# A minibinder against RuvA

The target is the Holliday junction branch migration complex subunit RuvA from a Gammaproteobacteria bacterium.

Target sequence: MISRLRGRIVNISDNVLIIDVQGVAYEAEVTGTTLATVVGHEGEVDVYTHLVVRDDTQALYGFSSLAERELFRVLIRVNGIGPKLGLMLLSSLTPEEFATSVADQDVAAMTRVPGVGKKTAERLLMELKDRLDTLPVGAPRAATQKESTAREAELALVSLGYRPVEAARAIDNVYASGEPVEELIRMALQRMLTNA

Starting binder sequence: MSYEEFIEAFREWYSRQIEETKSPYVRRRLRRDLEIFMEFLETFSSLEEFGGAENKAEVYKRLRERYGDNQLLISLLSFAYGALAQ

Folding the sequences together gives this model.
Amino acid sequence: MISRLRGRIVNISDNVLIIDVQGVAYEAEVTGTTLATVVGHEGEVDVYTHLVVRDDTQALYGFSSLAERELFRVLIRVNGIGPKLGLMLLSSLTPEEFATSVADQDVAAMTRVPGVGKKTAERLLMELKDRLDTLPVGAPRAATQKESTAREAELALVSLGYRPVEAARAIDNVYASGEPVEELIRMALQRMLTNA
Amino acid sequence: MSYEEFIEAFREWYSRQIEETKSPYVRRRLRRDLEIFMEFLETFSSLEEFGGAENKAEVYKRLRERYGDNQLLISLLSFAYGALAQ
């Protein structure tokens, strides 16, 4: 129904944006990532939206990207996860953290999110296990104890702006057992700068 | 409760959640991020300054200005606000 709002922010309170679109002000409850993206932005912003229509209520939820919105849509289909909890999940976990938690079936990672109990976490992880390849970010590689430094180095490269597949490949190219995470990062960056 | 009490309760609670996290890699990253985040929290002096409804936009802005577009810290701030609302 309403897929995107492009307009000027006229008010922000908590995580609710009021966006003026040529004289019509829309109220959207947004993720923390979306809030962080729009604060301090001058001029018009783009917010991707999902409309929820109930018998007596209508609500817009807002996202900084199409990928974030699609993950939200997947989350709220899980029994026990409504829009408010879906926003909290997305606000509390990065897409990579979410994908890693699903791949590892990490119940503890989910239960640390406010409002997520053990039963809900288990249901969420089970429901999404079969849908891992439909998530907006690719599943991370399965981790062993010996691969934990490699995974940390990969995530550090992703935080620097590299795509997950590129980061994984770069770390694989330089990985040696026993190397500190910092050295894996340095060697991977050095190699990428020389080879482009 | 006071802001100082919130900070200590959050640190204690989040530290416990970290220790229950299965992946040693994720635990180490969360501990590092928690220490950075606690340092950030110390730049505020009251619950109203940190968590008032009209102040949250400015808090996100300060986080972004100080640490860049660090998605992990942005998520941690959002988590803290969720915990505060409980």

All structures and binding outcomes here are computed predictions, with no experiment behind them.

## Binder helices 2, 4 and 5 and the Ala53 loop

Ala57, in binder helix 4, rests against target Ile12. Does A57L weaken or strengthen binding? It greatly weakens predicted binding relative to the starting sequence, which remains the working design. The variant has no reliable placement on the target, so its contacts are unknown. Leucine may be too bulky for a space that suits a methyl group.

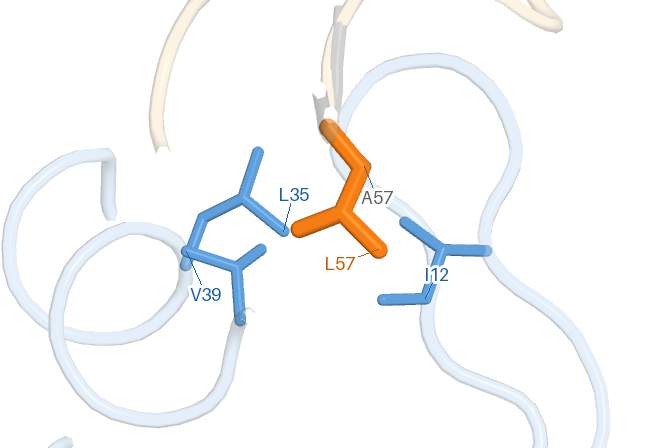
A57L with target Ile12, Leu35 and Val39, showing the old side chain in gray, the new one in orange and target residues in blue. These views use one predicted model apiece and draw its polar contacts as dashes; the text counts only contacts that most of the models share.

The binder's loop residue Ala53 shares a backbone-to-backbone hydrogen bond with target Asp14. If the A53I variant were made, would it lose grip? Yes, its grip is predicted to loosen, and its bound position becomes uncertain. The hydrogen bond needs no side chain, but branched isoleucine could push the loop out of alignment.

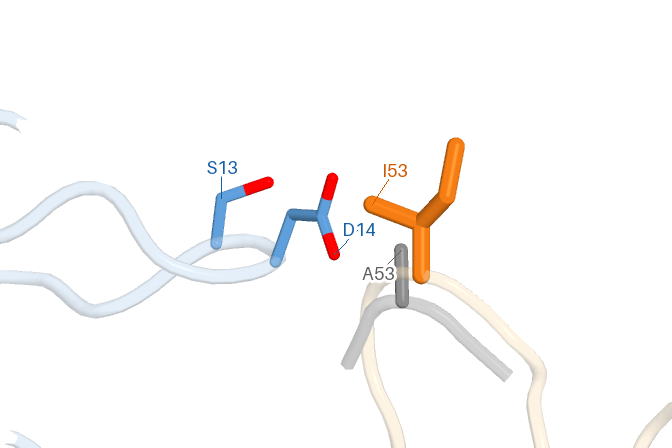
A53I beside target Ser13 and Asp14.

Ser78, in binder helix 5, lies against target Ser91. True or false: S78A makes a weaker binder. True, it is predicted to be much weaker, with no dependable bound arrangement. Alanine lacks only the hydroxyl, which suggests that this small polar group matters beside the target's serine.

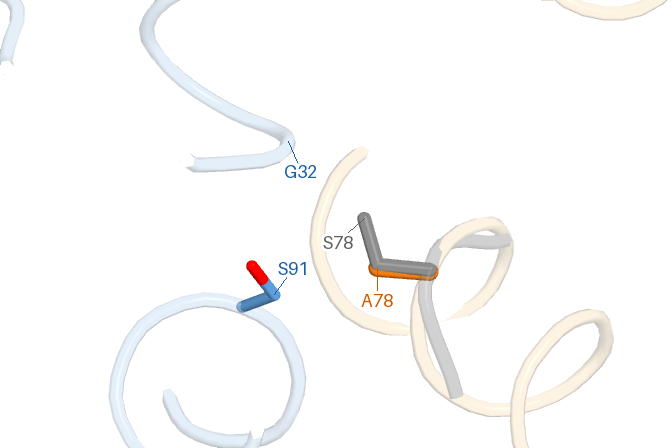
S78A with target Gly32 and Ser91.

Arg28, in binder helix 2, makes no lasting contact with the target. Does R28L weaken or strengthen binding? It weakens predicted binding sharply, and no clear binding mode emerges. Direct contacts do not explain the loss.

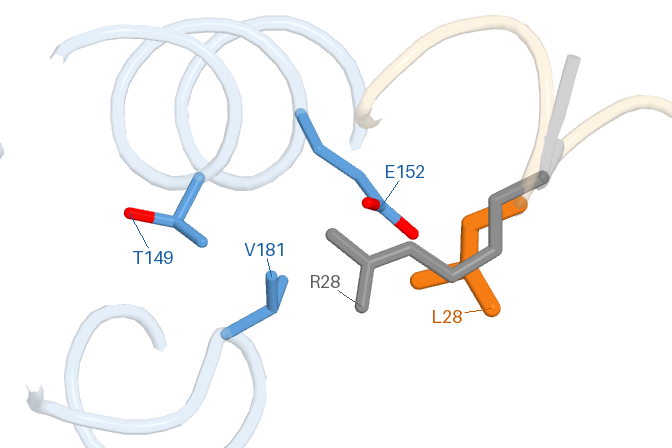
R28L with target Thr149, Glu152 and Val181.

Tyr60, in binder helix 4, lies across target Gly32, Leu35 and Ala36. Would a Y60I variant lose grip? Yes, its modelled grip loosens greatly, leaving its position unresolved. Glycine and alanine make this stretch of target helix fairly flat, and a broad ring probably covers it better than a short, branched side chain.

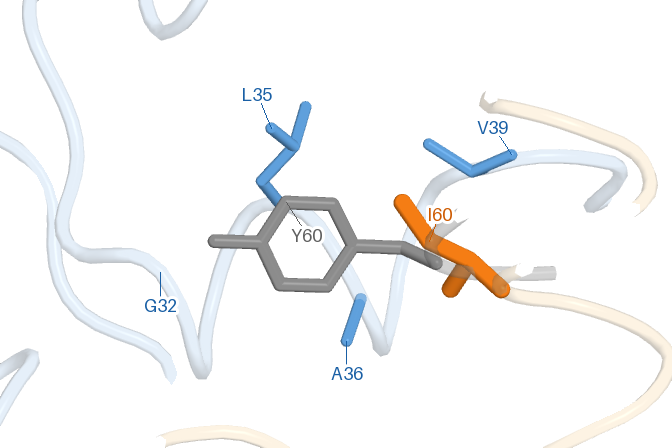
Y60I with target Gly32, Leu35, Ala36 and Val39.

The next binder residue, Lys61, leans on target Val39. True or false: K61Q weakens the binder. True, and the predicted loss is large, with no trustworthy complex to inspect. Lysine's long hydrocarbon stem may suit valine better than glutamine's shorter one, though the lost positive charge could also matter.

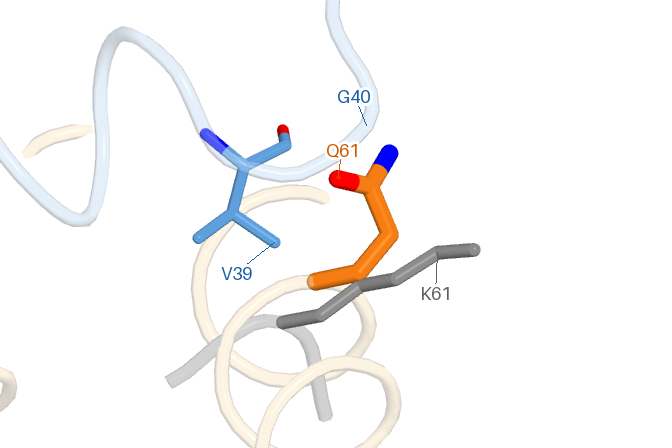
K61Q beside target Val39 and Gly40.

Binder Ala53, backbone partner of target Asp14, next becomes asparagine. Does A53N weaken or strengthen binding? It severely weakens predicted binding, and the variant cannot be placed with confidence. Since a polar and a nonpolar replacement both fare worse, alanine's small size is the likely advantage.

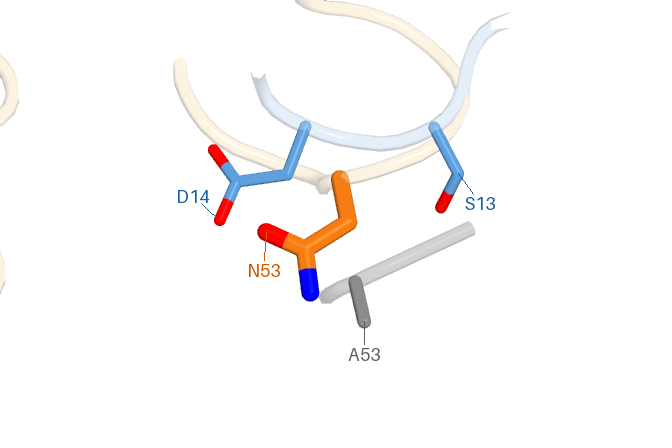
A53N beside target Ser13 and Asp14.

## Binder loops and helices 2 and 4

Ser23 sits in a binder loop and has no consistent partner on the target. If the S23H variant were made, would it lose grip? Yes, its grip is expected to loosen considerably, and where it would sit is unclear. The contacts offer no explanation, although a bulkier residue might alter the loop's shape.

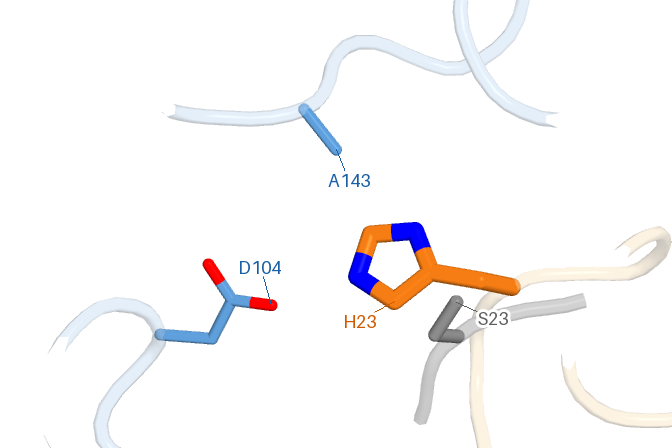
S23H with target Asp104 and Ala143.

Binder Arg28 has no regular target contact, and the binder's loop residue Glu54 only grazes target Ile12 and Ser13. True or false: R28D/E54L makes a weaker binder. True, it is computed to be far weaker, so the starting sequence is still the working design. No convincing complex appears. The earlier R28L result casts suspicion on losing Arg28, but this pair cannot separate the two substitutions.

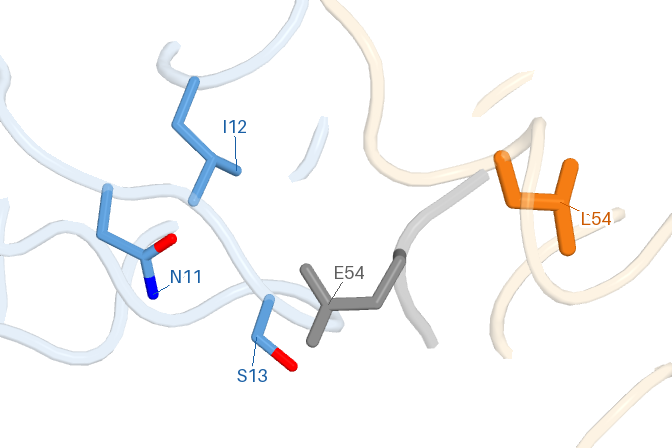
E54L with target Asn11, Ile12 and Ser13.

Val26, in binder helix 2, does not steadily touch the target. Does V26W weaken or strengthen binding? It greatly strengthens predicted binding, and this variant becomes the working design.

Trp26 settles against target Glu96, Glu97 and Thr100. Its large ring probably spans a gap that valine cannot, reaching the hydrocarbon portions of these polar side chains. Elsewhere, binder Tyr14 now meets target Arg112, while binder Lys22 gains both packing and a backbone hydrogen bond with target Asp106, suggesting that the surrounding region seats more closely.

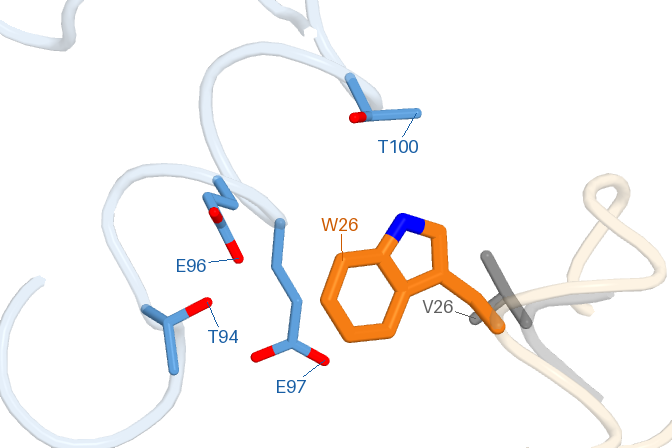
V26W with target Thr94, Glu96, Glu97 and Thr100.

In binder helix 4, Tyr60 covers target Gly32, Leu35 and Ala36, and Lys61 touches target Val39. Would a Y60M/K61E variant lose grip? Yes, its predicted grip is far looser than the working design's, and the pair is dropped. Its bound geometry is uncertain. Neither substitution can be blamed alone, but removing the ring and reversing the charge are both plausible costs, given Y60I and K61Q.

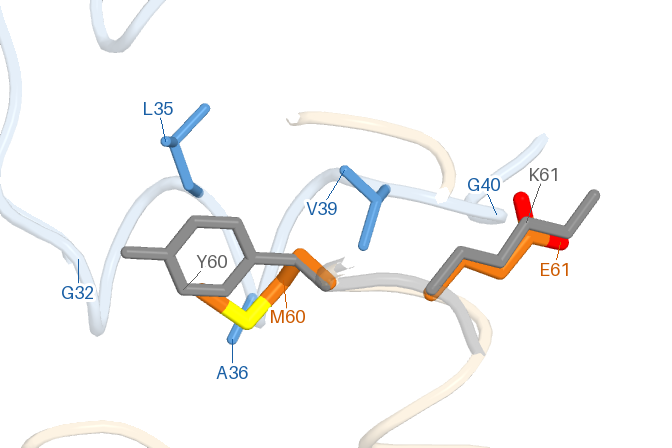
Y60M/K61E with target Gly32, Leu35, Ala36, Val39 and Gly40.

## Around target Asp106 and Arg112

The binder's loop residue Lys22 lies against target Asp106 and hydrogen-bonds to it through the binder backbone. True or false: K22H makes a weaker binder. False; predicted binding barely shifts, and the working design keeps lysine.

His22 still touches Asp106 but lacks the hydrogen bond. Binder Gln86 picks up target Pro114, while binder Trp26 lets go of target Thr100. These changes may offset one another.

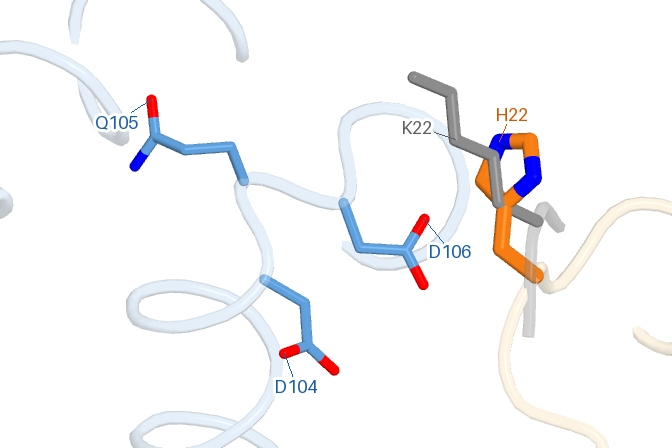
K22H beside target Asp104, Gln105 and Asp106.

Tyr14, in binder helix 1, rests on target Arg112. Does Y14N weaken or strengthen binding? It weakens predicted binding by a wide margin, so tyrosine stays.

Asn14 hardly reaches Arg112, and a new hydrogen bond from binder Lys22 to the backbone of target Gln105 does not make up the difference. An aromatic ring probably offers arginine a broader surface than a short amide can, and it may also support the binder's own fold.

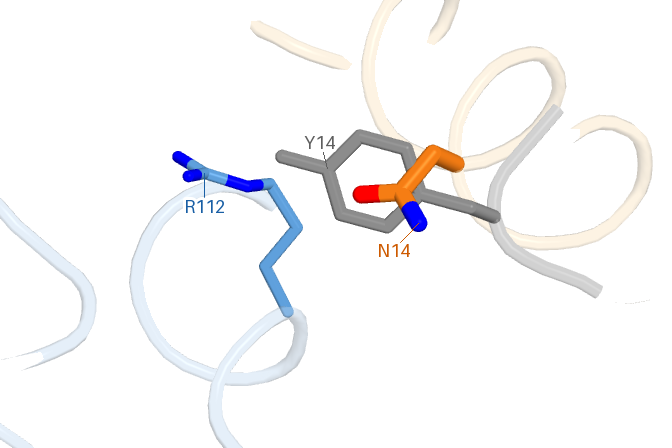
Y14N beside target Arg112.

## Binder helices 4 and 5

In the working design, Arg64 of helix 4 hydrogen-bonds to the backbone of target Ala36, and Leu72 of helix 5 contacts target Thr94. If the R64K/L72S variant were made, would it lose grip? No, its grip is predicted to tighten, and both substitutions join V26W in the working design.

Lys64 keeps the bond to Ala36, while Ser72 only brushes Thr94. Binder Tyr14 loses its contact with target Arg112, so that contact may not be tyrosine's whole contribution. These changes do not explain the gain, and neither substitution can be credited alone.

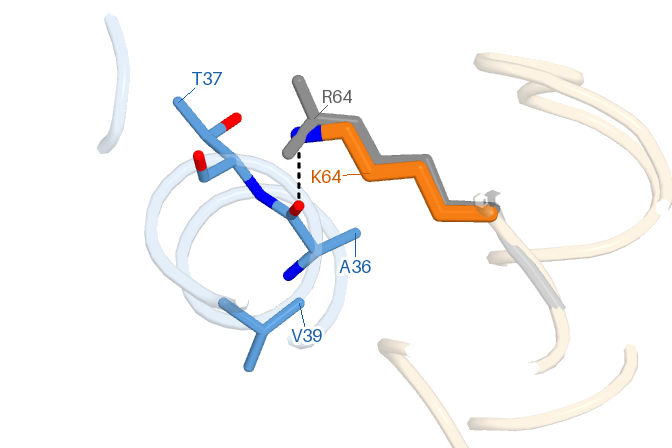
R64K with target Ala36, Thr37 and Val39.

Phe79, in binder helix 5, presses against target Ser92, Arg112 and Pro114. True or false: F79T makes a weaker binder. False, it is predicted to be much stronger, and the substitution is kept.

Thr79 hydrogen-bonds to Ser92 and still touches Pro114. Binder Trp13 gains contacts with target Arg112 and Pro114, and binder Tyr14 returns to Arg112. Threonine's hydroxyl and methyl seem well matched to a serine beside a proline, and its smaller size may let helix 1 approach.

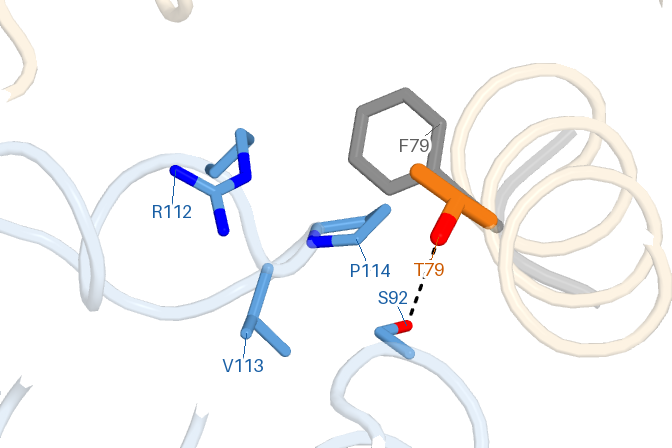
F79T with target Ser92, Arg112, Val113 and Pro114.

## The whole interface

The best design overall carries V26W/R64K/L72S/F79T. Its interface is modelled with confidence, and its predicted binding is far better than that of the starting sequence.

Final binder sequence: MSYEEFIEAFREWYSRQIEETKSPYWRRRLRRDLEIFMEFLETFSSLEEFGGAENKAEVYKRLKERYGDNQSLISLLSTAYGALAQ

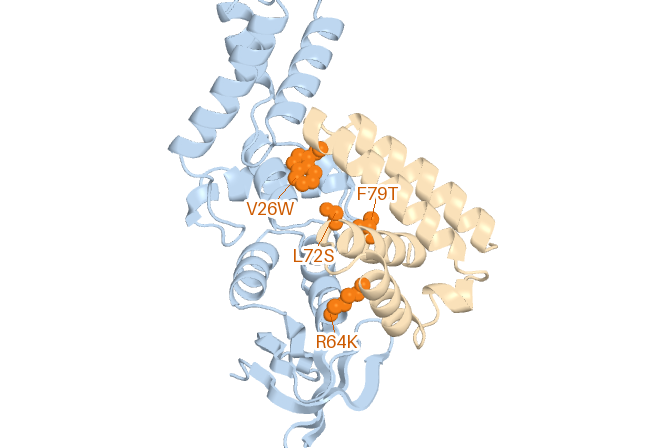
The final complex, with the target in pale blue, the binder in pale orange and side chains that differ from the start as orange spheres.

Against target Ile12 to Asp14, the predictions favor small residues at binder positions 53 and 57, alongside a salt bridge from binder Lys56 to Asp14. Along target Gly32 to Val39, they favor tyrosine at binder position 60 and lysine at 61. Lysine at 64, bonded to the target backbone, is favored together with serine at 72.

Across the rest of the site, the predictions favor a large aromatic at binder position 26 to reach target Glu96, Glu97 and Thr100, and aromatics at binder positions 13 and 14 around target Arg112. Facing target Ser91 and Ser92, they prefer small hydroxyl-bearing residues at binder positions 78 and 79. Binder position 22 accepts lysine or histidine.

On the binder, the predictions argue against bulk at 53, 57 or 79, against losing the rings at 14 and 60 or the hydroxyl at 78, and against assuming that Ser23 and Arg28 are free to change because they lack steady target contacts.